# Worked Problems on a Nanobody Against a HicA-Family Toxin

The target is an addiction module toxin of the HicA family from Cysteiniphilum.

Target sequence: MITMPVSAKFVLNELLKNGWQLARVTGSHHILKKNDITIALPVHGSKDLKLGLLKDIEKKSKIKFKK

Starting nanobody, the first template: QVQLVESGGGLVQAGGSLRLSCAASGITDNLYYMGWYRQAPGKERELVAGILFKLDLTYYADSVKGRFTISRDNAKNTVYLQMNSLKPEDTAVYYCAALLKDSDAGNYWGQGTQVTVSS

The predicted pose of the binder on its target:
């Protein structure tokens, strides 16, 4: 199984394009909201997300992320 | 105190263009995001376009991509929305939004500017 890395910045962009609202930013911690669902996303420049967090975000958002 | 003032709305025929402006005042050095949302009668408010200043990231809803362009004037804490090839379905009240980094205030919203596209 090959897991392709996905940057936090790319995921942020895709969430925003799909109607998620950026509600708060503290340090690197971005809070996005849609339909009473909240996603917390750490964004450190172009660093990739850890796989576990990516999968959690995919479940909550119903979006599959690929570059 | 942060205030957002939108301008540039109006009535235009389909295929026409409009340019919206949103000026932010009361900002310190922590402005992180500015963008545009719209709400048509009987519909939910939806994202149109936005800029995340520190990440140098612009984004657009799929429905406006290629037709609308968001830009900024760094000297004035102002963003613009150039709307080309307007369609009747673009008719809505357009709202400016802003978010400050490391603030508990949440999003600030303007009062809105009406855009009406006639066929």
């Amino acid at each position: 199984m090959i897991t392709m890395p996905v940057s936090a910045k790319f995921v942020l962009n895709e969430l925003l394009k799909n109607g998620w609202q950026l509600a708060r930013v503290t340090g690197s911690h971005h809070i996005l909201k849609k339909n009473d669902i909240t996603i917390a996303l750490p964004v450190h420049g172009s660093k990739d997300l850890k796989l576990g967090l990516l999968k959690d975000i995919e479940k909550k958002s119903k979006i599959k992320f690929k570059k | 105190q942060v205030q957002l003032v939108e301008s540039g709305g109006g009535l235009v025929q389909a295929g026409g263009s409009l340019r919206l402006s949103c000026a932010a005042s009361g900002i310190t050095d922590n402005l992180y995001y500015m963008g545009w949302y719209r709400q048509a009668p009987g519909k939910e408010r939806e994202l149109v376009a936005g800029i995340l200043f520190k990440l140098d990231l612009t984004y657009y809803a799929d429905s406006v991509k290629g037709r609308f362009t968001i830009s900024r004037d760094n000297a004035k804490n102002t963003v613009y929305l150039q709307m080309n090839s307007l369609k009747p379905e673009d008719t809505a009240v357009y709202y400016c939004a802003a978010l400050l980094k490391d603030s508990d205030a949440g999003n600030y919203w303007g009062q809105g500017t009406q855009v009406t596209v006639s066929s």

Every structure and every outcome below is computed, so a change in binding here is a forecast, not a measurement. Residues are numbered sequentially along each chain.

## Trial 1

Problem. In the starting design, Y59 in CDR2 packs against the target's L16, and L100 in CDR3 only grazes the target's V25. Do the substitutions Y59M and L100V improve the predicted affinity of this binder for the target?

Solution. Yes, predicted affinity improves, and the pair becomes the new template. M59 keeps the contact with L16, while V100 has no lasting contact. Elsewhere, the binder's Y33 now packs on L22, D62 forms a salt bridge with K17, and L99 reaches V25; L57 loses K9. The likely reason is the added charge pairing and packing around the edits, though the pair cannot be separated.

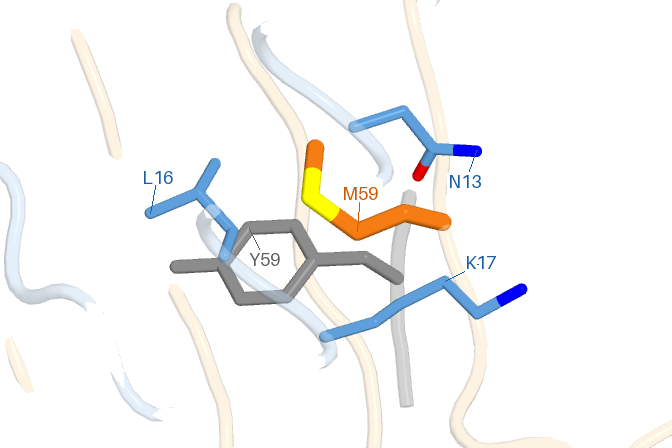
Close-up of Y59M beside the target's N13, L16 and K17, with the old side chain gray, the new one orange and the target's residues blue. Only one of the repeated predictions is pictured each time, with dashes for its possible hydrogen bonds; the discussion ignores those that don't recur across predictions.

## Trial 2

Problem. The template's N107, in CDR3, hydrogen-bonds through its side chain to Q21 and to the backbone of L22. N30 in CDR1 and V100 in CDR3 have no steady target contact. Are N30S, V100L and N107L, made together, likely to hurt the interaction with the target?

Solution. No, the interaction is predicted to stay about the same, and the template is kept. S30 and L100 still touch nothing steadily. L107 gives up the hydrogen bonds but packs on Q21, which may offset their loss. Side-chain hydrogen bonds from K101 and D102 to the backbone of G27 also disappear, as does L99's contact with A23.

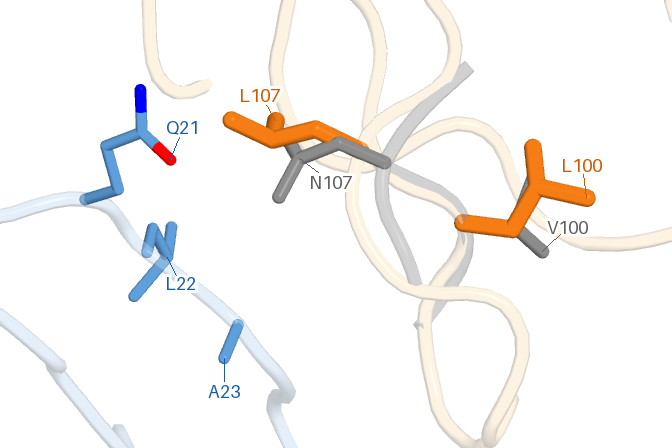
Close-up of N107L and V100L near the target's Q21, L22 and A23.

## Trial 3

Problem. Three CDR2 leucines change: L52R, L55Y and L57R. In the template, L52 packs on the target's L12, L55 packs on V43 and hydrogen-bonds to K9 through its backbone, and L57 lightly touches K9 and L12. Does this variant weaken or strengthen the modelled association with the target?

Solution. It weakens it, by a large predicted margin, and the template stands. The model cannot place the variant reliably, so its new contacts cannot be read. A plausible reason is that the arginines bring positive charge towards the target's K9 in place of greasy side chains. The share owed to L55Y is unknown.

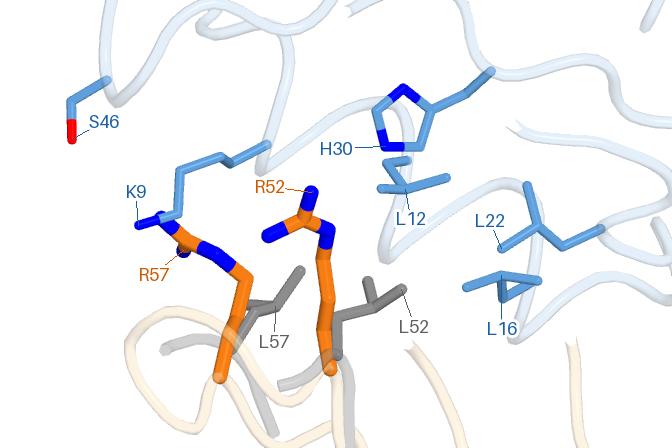
Close-up of L52R and L57R, with the variant laid onto the earlier design's pose, near the target's K9, L12, L16, L22, H30 and S46.

## Trial 4

Problem. The substitutions are L52M in CDR2, with D102T and N107F in CDR3. L52 packs on L12. D102 pairs backbone to backbone with V25, and its side chain bonds to the backbone of G27. N107 bonds to Q21 and to the backbone of L22. After these changes, is binding to the target predicted to go down?

Solution. Yes, it goes down, and by a lot; the template is unchanged. M52 holds L12 and adds L22, and F107 packs on Q21 and L22. T102 keeps only the backbone pairing. The neighbouring L99 loses its packing on A23, R24 and V25, and that loss of greasy contact is the likeliest reason, although no single edit can be blamed.

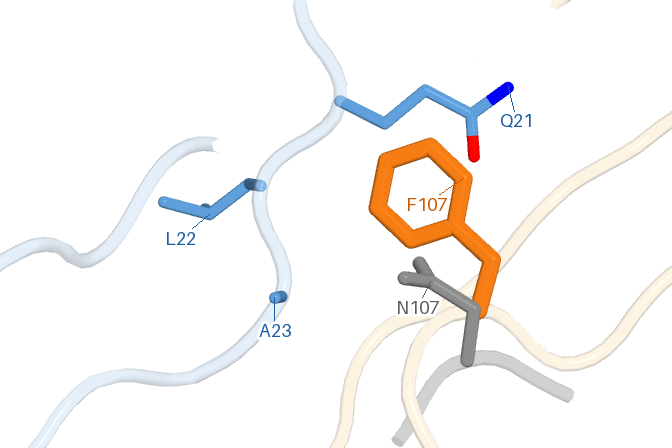
Close-up of N107F near the target's Q21, L22 and A23.

## Trial 5

Problem. All three edits fall in CDR3: K101L, A105E and N107P. K101 packs on V25 and G27 and bonds to the backbone of G27, A105 has no steady contact, and N107 bonds to Q21 and the backbone of L22. Does the set compromise predicted binding relative to the template?

Solution. Yes, it compromises it plainly, and the template carries on. L101 still packs on V25 but loses G27, E105 touches nothing steadily, and P107 packs on A23 without the old hydrogen bonds. Proline also stiffens the chain, which may disturb the loop; the trio does not show how much each edit costs.

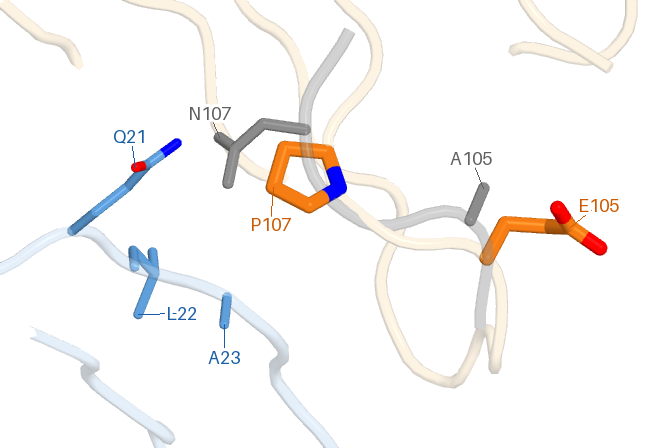
Close-up of N107P and A105E near the target's Q21, L22 and A23.

## Trial 6

Problem. CDR3 changes again, with L99M, D104S and G106F. L99 packs on L22, A23, R24 and V25, D104 forms a salt bridge with R24, and G106 merely brushes A23. Do these substitutions improve the predicted affinity?

Solution. No, predicted affinity drops sharply, so the template remains. M99 keeps only R24, S104 has no steady contact, and F106 gains nothing over glycine despite its size. Hydrogen bonds from K101, S103 and N107 vanish too, although L57 regains K9. The broad thinning of CDR3 contacts probably explains the fall, without singling out one edit.

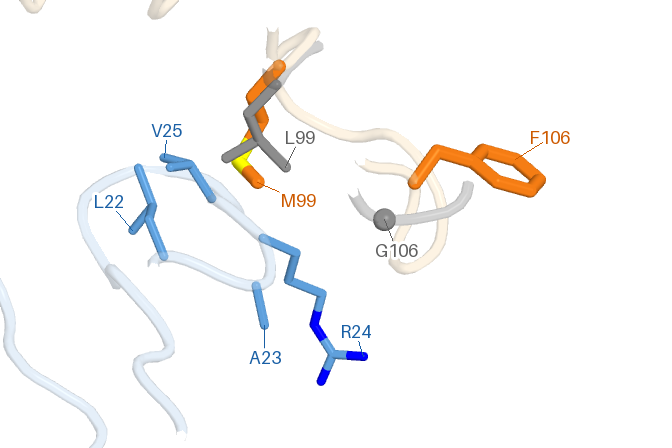
Close-up of L99M and G106F near the target's L22, A23, R24 and V25.

## Trial 7

Problem. M59Y returns the original tyrosine to CDR2, and K101R exchanges one positive side chain for another in CDR3. M59 packs on L16; K101 packs on V25 and G27 and bonds to the backbone of G27. Are these substitutions likely to hurt the interaction with the target?

Solution. Yes, they are predicted to hurt it badly, and the template stays. Yet Y59 still packs on L16, and R101 keeps V25 and the bond to G27. The visible losses lie elsewhere: Y33 leaves L22, L99 leaves V25, and D104 loses its salt bridge with R24. Why such mild edits would cause this is not clear from the contacts.

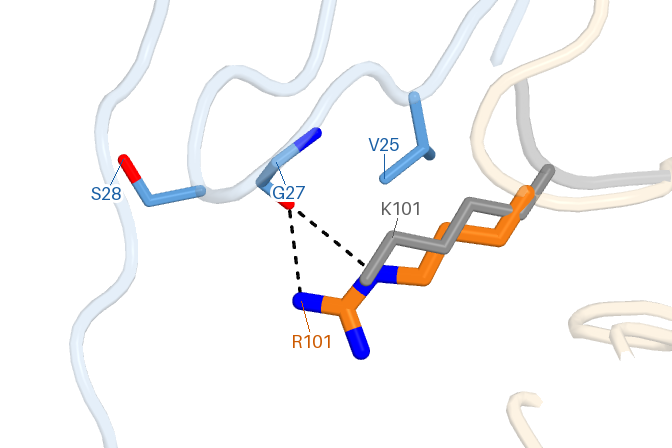
Close-up of K101R near the target's V25, G27 and S28.

## Trial 8

Problem. L55Y in CDR2 is combined with G106T and N107G in CDR3. L55 packs on V43 and its backbone bonds to K9, G106 grazes A23, and N107 bonds to Q21 and the backbone of L22. Does the variant weaken or strengthen the predicted association?

Solution. It weakens it greatly, and the template is retained. No trustworthy placement emerges, so the new contacts are unknown. One likely factor is that glycine has no side chain with which to replace N107's hydrogen bonds, but the other edits may matter as much.

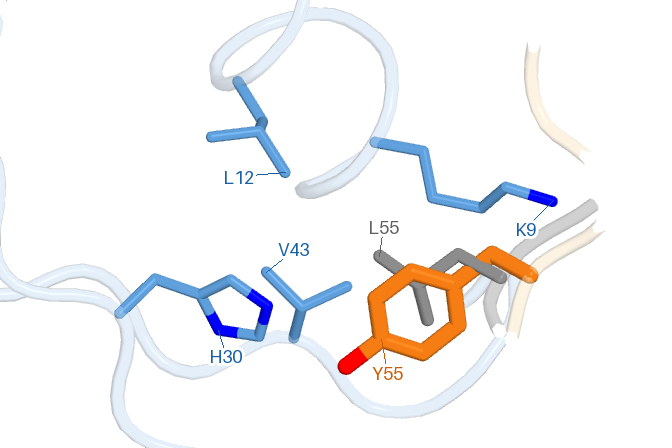
Close-up of L55Y, with the variant laid onto the earlier design's pose, near the target's K9, L12, H30 and V43.

## Trial 9

Problem. The CDR3 substitutions are L99Q, D102N and S103R. L99 packs on L22, A23, R24 and V25. D102 pairs with V25 through the backbone and with the backbone of G27 through its side chain. S103 bonds to R24 through its backbone. Is binding expected to go down?

Solution. Yes, a large drop is predicted, and the template does not change. Again the model settles on no dependable pose. S103R places a positive side chain close to the target's own R24, so repulsion is a reasonable suspect, alongside the loss of a greasy side chain at 99.

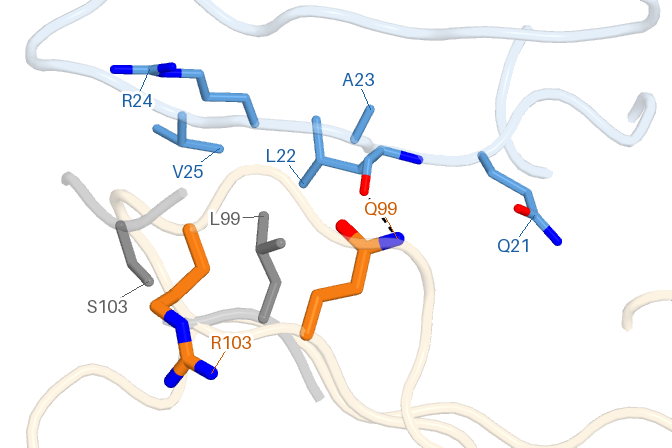
Close-up of L99Q and S103R near the target's Q21, L22, A23, R24 and V25.

## Trial 10

Problem. Y33Q alters CDR1 and D56S alters CDR2. Y33 packs on the target's L22, while D56 lightly touches K9. Does the pair compromise predicted binding relative to the template?

Solution. Yes, it compromises it severely, and the template survives. Q33 hardly meets L22, and S56 has no steady contact. L99 also loses V25, and N107 loses Q21. Replacing an aromatic ring with a polar chain against a leucine is the likely weak point, though D56S was not tested apart.

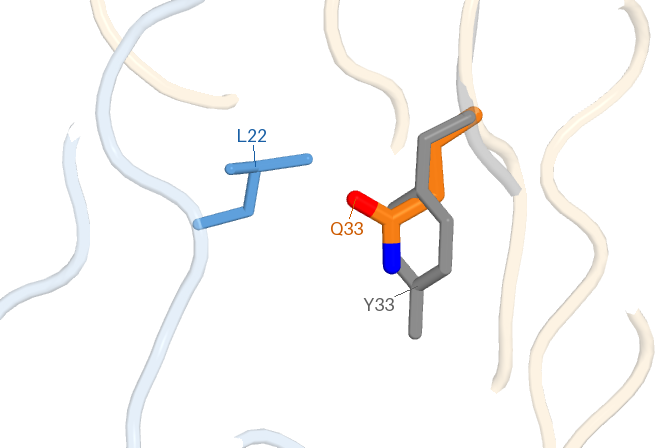
Close-up of Y33Q near the target's L22.

## Trial 11

Problem. Three positions receive aromatic side chains: L52W and M59Y in CDR2, and N107Y in CDR3. L52 packs on L12, M59 packs on L16, and N107 bonds to Q21 and the backbone of L22. Does the set improve the predicted affinity of the binder?

Solution. Yes, predicted affinity improves, and the variant becomes the template. W52 packs on L12, L16 and L22 and bonds to H30. Y59 covers N13, L16 and K17. Y107 keeps the bond to L22's backbone and packs on that residue. L57 regains K9, and T58's backbone bonds to N13, while L99 loses R24 and V25 and S103 loses R24. Wider aromatic coverage of the greasy patch is the probable reason, with credit shared among the edits.

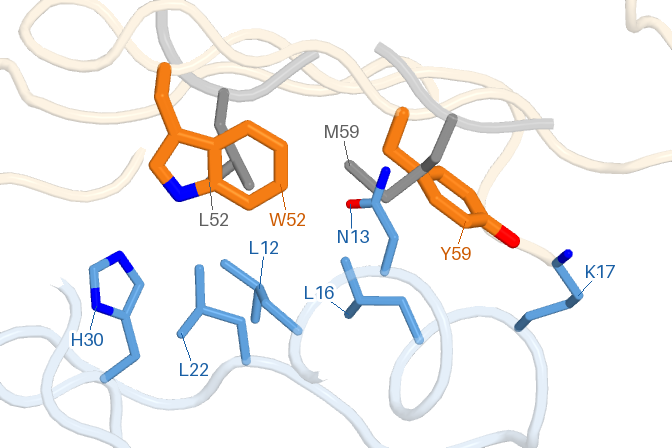
Close-up of L52W and M59Y near the target's L12, N13, L16, K17, L22 and H30.

## Trial 12

Problem. CDR3 takes L99N, D102R and Y107Q. In the new template, L99 packs on L22 and A23, D102 pairs with V25's backbone and bonds to G27's, and Y107 packs on L22 and bonds to its backbone. Are the changes likely to hurt the interaction?

Solution. Yes, a heavy loss is predicted, and the template holds. N99 packs on V25 instead, R102 barely reaches T26, and Q107 only skims A23. Y32 loses H30, and T58 loses N13. The likely cause is polar or charged side chains replacing well-matched ones, but the three effects are entangled.

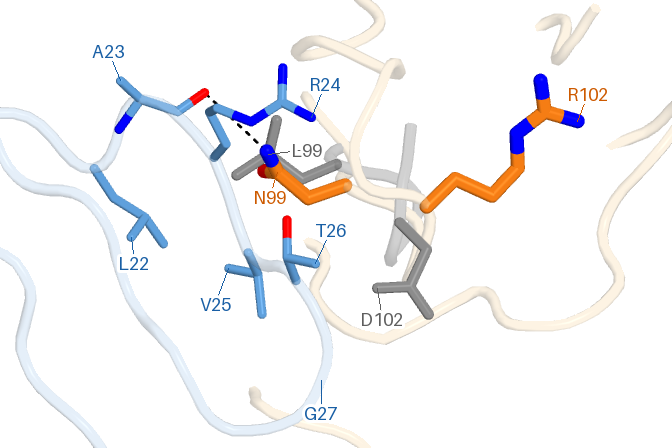
Close-up of L99N and D102R near the target's L22, A23, R24, V25, T26 and G27.

## Trial 13

Problem. The edits are Y33E in CDR1, with K101R and Y107L in CDR3. Y33 packs on L22, K101 packs on V25 and G27 and bonds to G27's backbone, and Y107 packs on L22 and bonds to its backbone. Does the variant weaken or strengthen the modelled association?

Solution. It weakens it strongly, and the template is kept. The pose is too uncertain to read contacts from. Y33E sets a negative charge where an aromatic ring met a leucine, a poor match that may account for much of the drop.

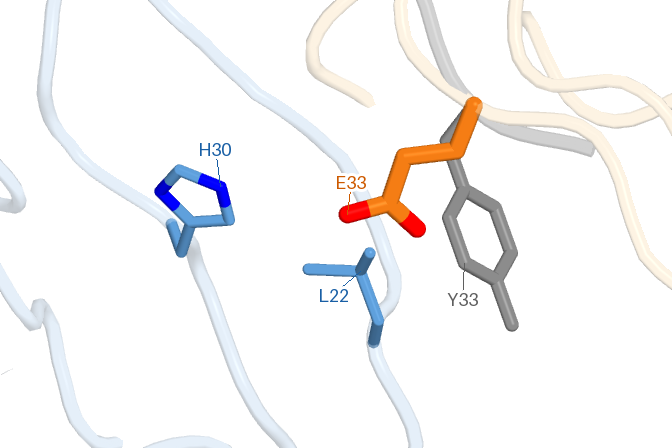
Close-up of Y33E, with the variant laid onto the earlier design's pose, near the target's L22 and H30.

## Trial 14

Problem. Y32N and Y33G alter CDR1, and Y107F alters CDR3. Y32 packs on V25 and H30 and bonds to H30, Y33 packs on L22, and Y107 packs on L22 and bonds to its backbone. Is binding to the target predicted to go down?

Solution. Yes, it falls far, and the template remains. The model offers no firm placement for the new residues. Losing both CDR1 aromatic rings is the most likely reason; Y107F also removes a hydroxyl, at a cost that cannot be separated.

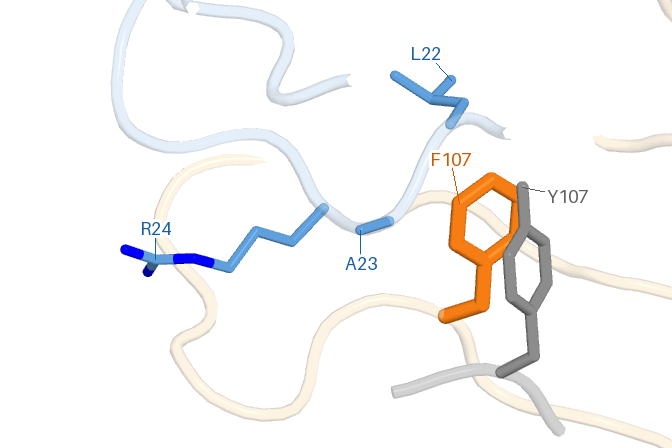
Close-up of Y107F near the target's L22, A23 and R24.

## Trial 15

Problem. D56Q and Y59V change CDR2, and K101R changes CDR3. D56 bonds to K9 through its backbone, Y59 packs on N13, L16 and K17, and K101 packs on V25 and G27 and bonds to G27's backbone. Does the set compromise predicted binding relative to the template?

Solution. No, it is a predicted improvement, and the variant becomes the template. Q56 has no steady contact, V59 keeps N13 and K17, and R101 keeps the bond to G27. Y33 now also packs on L16, L47 on K17 and L57 on N13. Against this, W52 loses its bond to H30, L99 loses A23, and D102 loses G27. The smaller valine may let neighbours settle closer, but the contacts do not prove it.

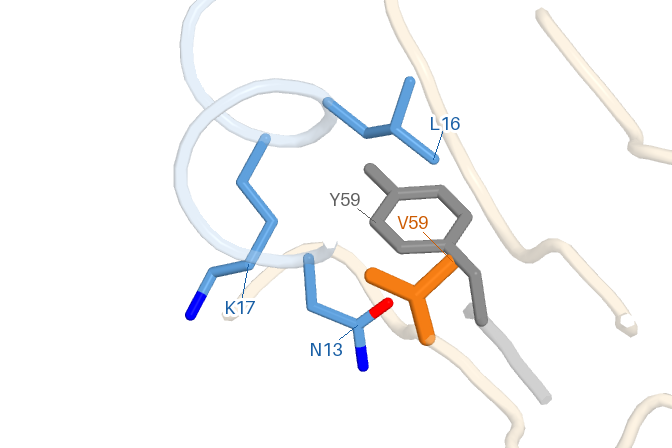
Close-up of Y59V near the target's N13, L16 and K17.

## Trial 16

Problem. CDR3 receives L99A, R101M and D104I. L99 packs on L22 and V25, R101 bonds to the backbone of G27, and D104 forms a salt bridge with R24. Do these substitutions improve the predicted affinity?

Solution. No, predicted affinity holds roughly steady, and the template stays. A99 scarcely touches L22, I104 barely meets A23 and R24, and Y33 loses L22. M101 packs on V25, and this greasy contact may repay part of what is lost.

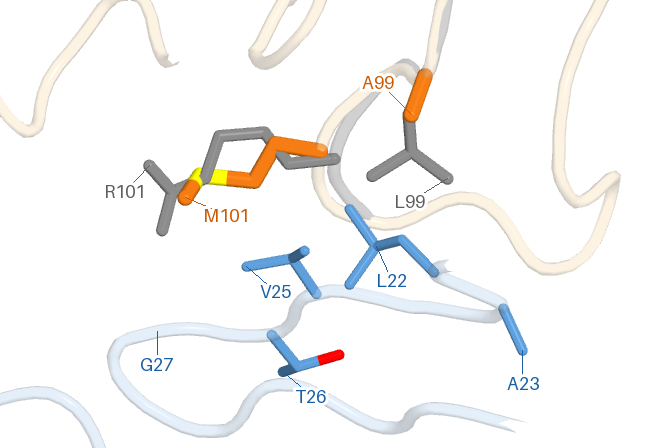
Close-up of R101M and L99A near the target's L22, A23, V25, T26 and G27.

## The Final Design

The overall best is the template set in trial 15, predicted to bind far more strongly than the starting design. It carries L52W, D56Q, Y59V, L100V, K101R and N107Y.

Final sequence: QVQLVESGGGLVQAGGSLRLSCAASGITDNLYYMGWYRQAPGKERELVAGIWFKLQLTVYADSVKGRFTISRDNAKNTVYLQMNSLKPEDTAVYYCAALVRDSDAGYYWGQGTQVTVSS

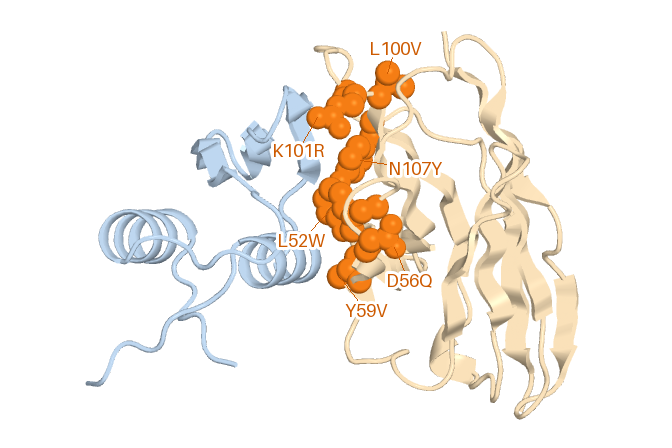
The whole final complex, with the target pale blue, the binder pale orange and the side chains that differ from the start shown as orange spheres.

## What This Target Wants From a Binder

The predictions favor a greasy, largely aromatic surface over the target's L12, L16 and L22. At position 52, tryptophan belongs to the best design, while arginine and methionine appear only in losing sets. At 33, tyrosine is favored; glutamine, glutamate and glycine all accompany large losses. Y32, beside V25 and H30, also looks worth keeping, on thinner evidence.

At 55, leucine is the safer choice, since tyrosine fails in both of its sets. Position 59 is more forgiving: tyrosine, methionine and valine all occur in successful templates.

In CDR3, D102 is best left alone, as threonine, asparagine and arginine each come with a steep fall. Position 101 suits lysine or arginine near G27, and methionine is tolerated in one set. Tyrosine at 107 both packs and hydrogen-bonds at L22; glycine, proline and glutamine there accompany losses, while leucine's record is mixed.

L99 and the salt bridge from D104 to R24 seem useful but not indispensable, because trial 16 alters both and stays level. D62, facing K17, is never varied. What to avoid is extra positive charge near K9 or R24, and polar side chains against L22. Since every trial combines edits, these remain leanings of the predictions, not proven rules for single positions.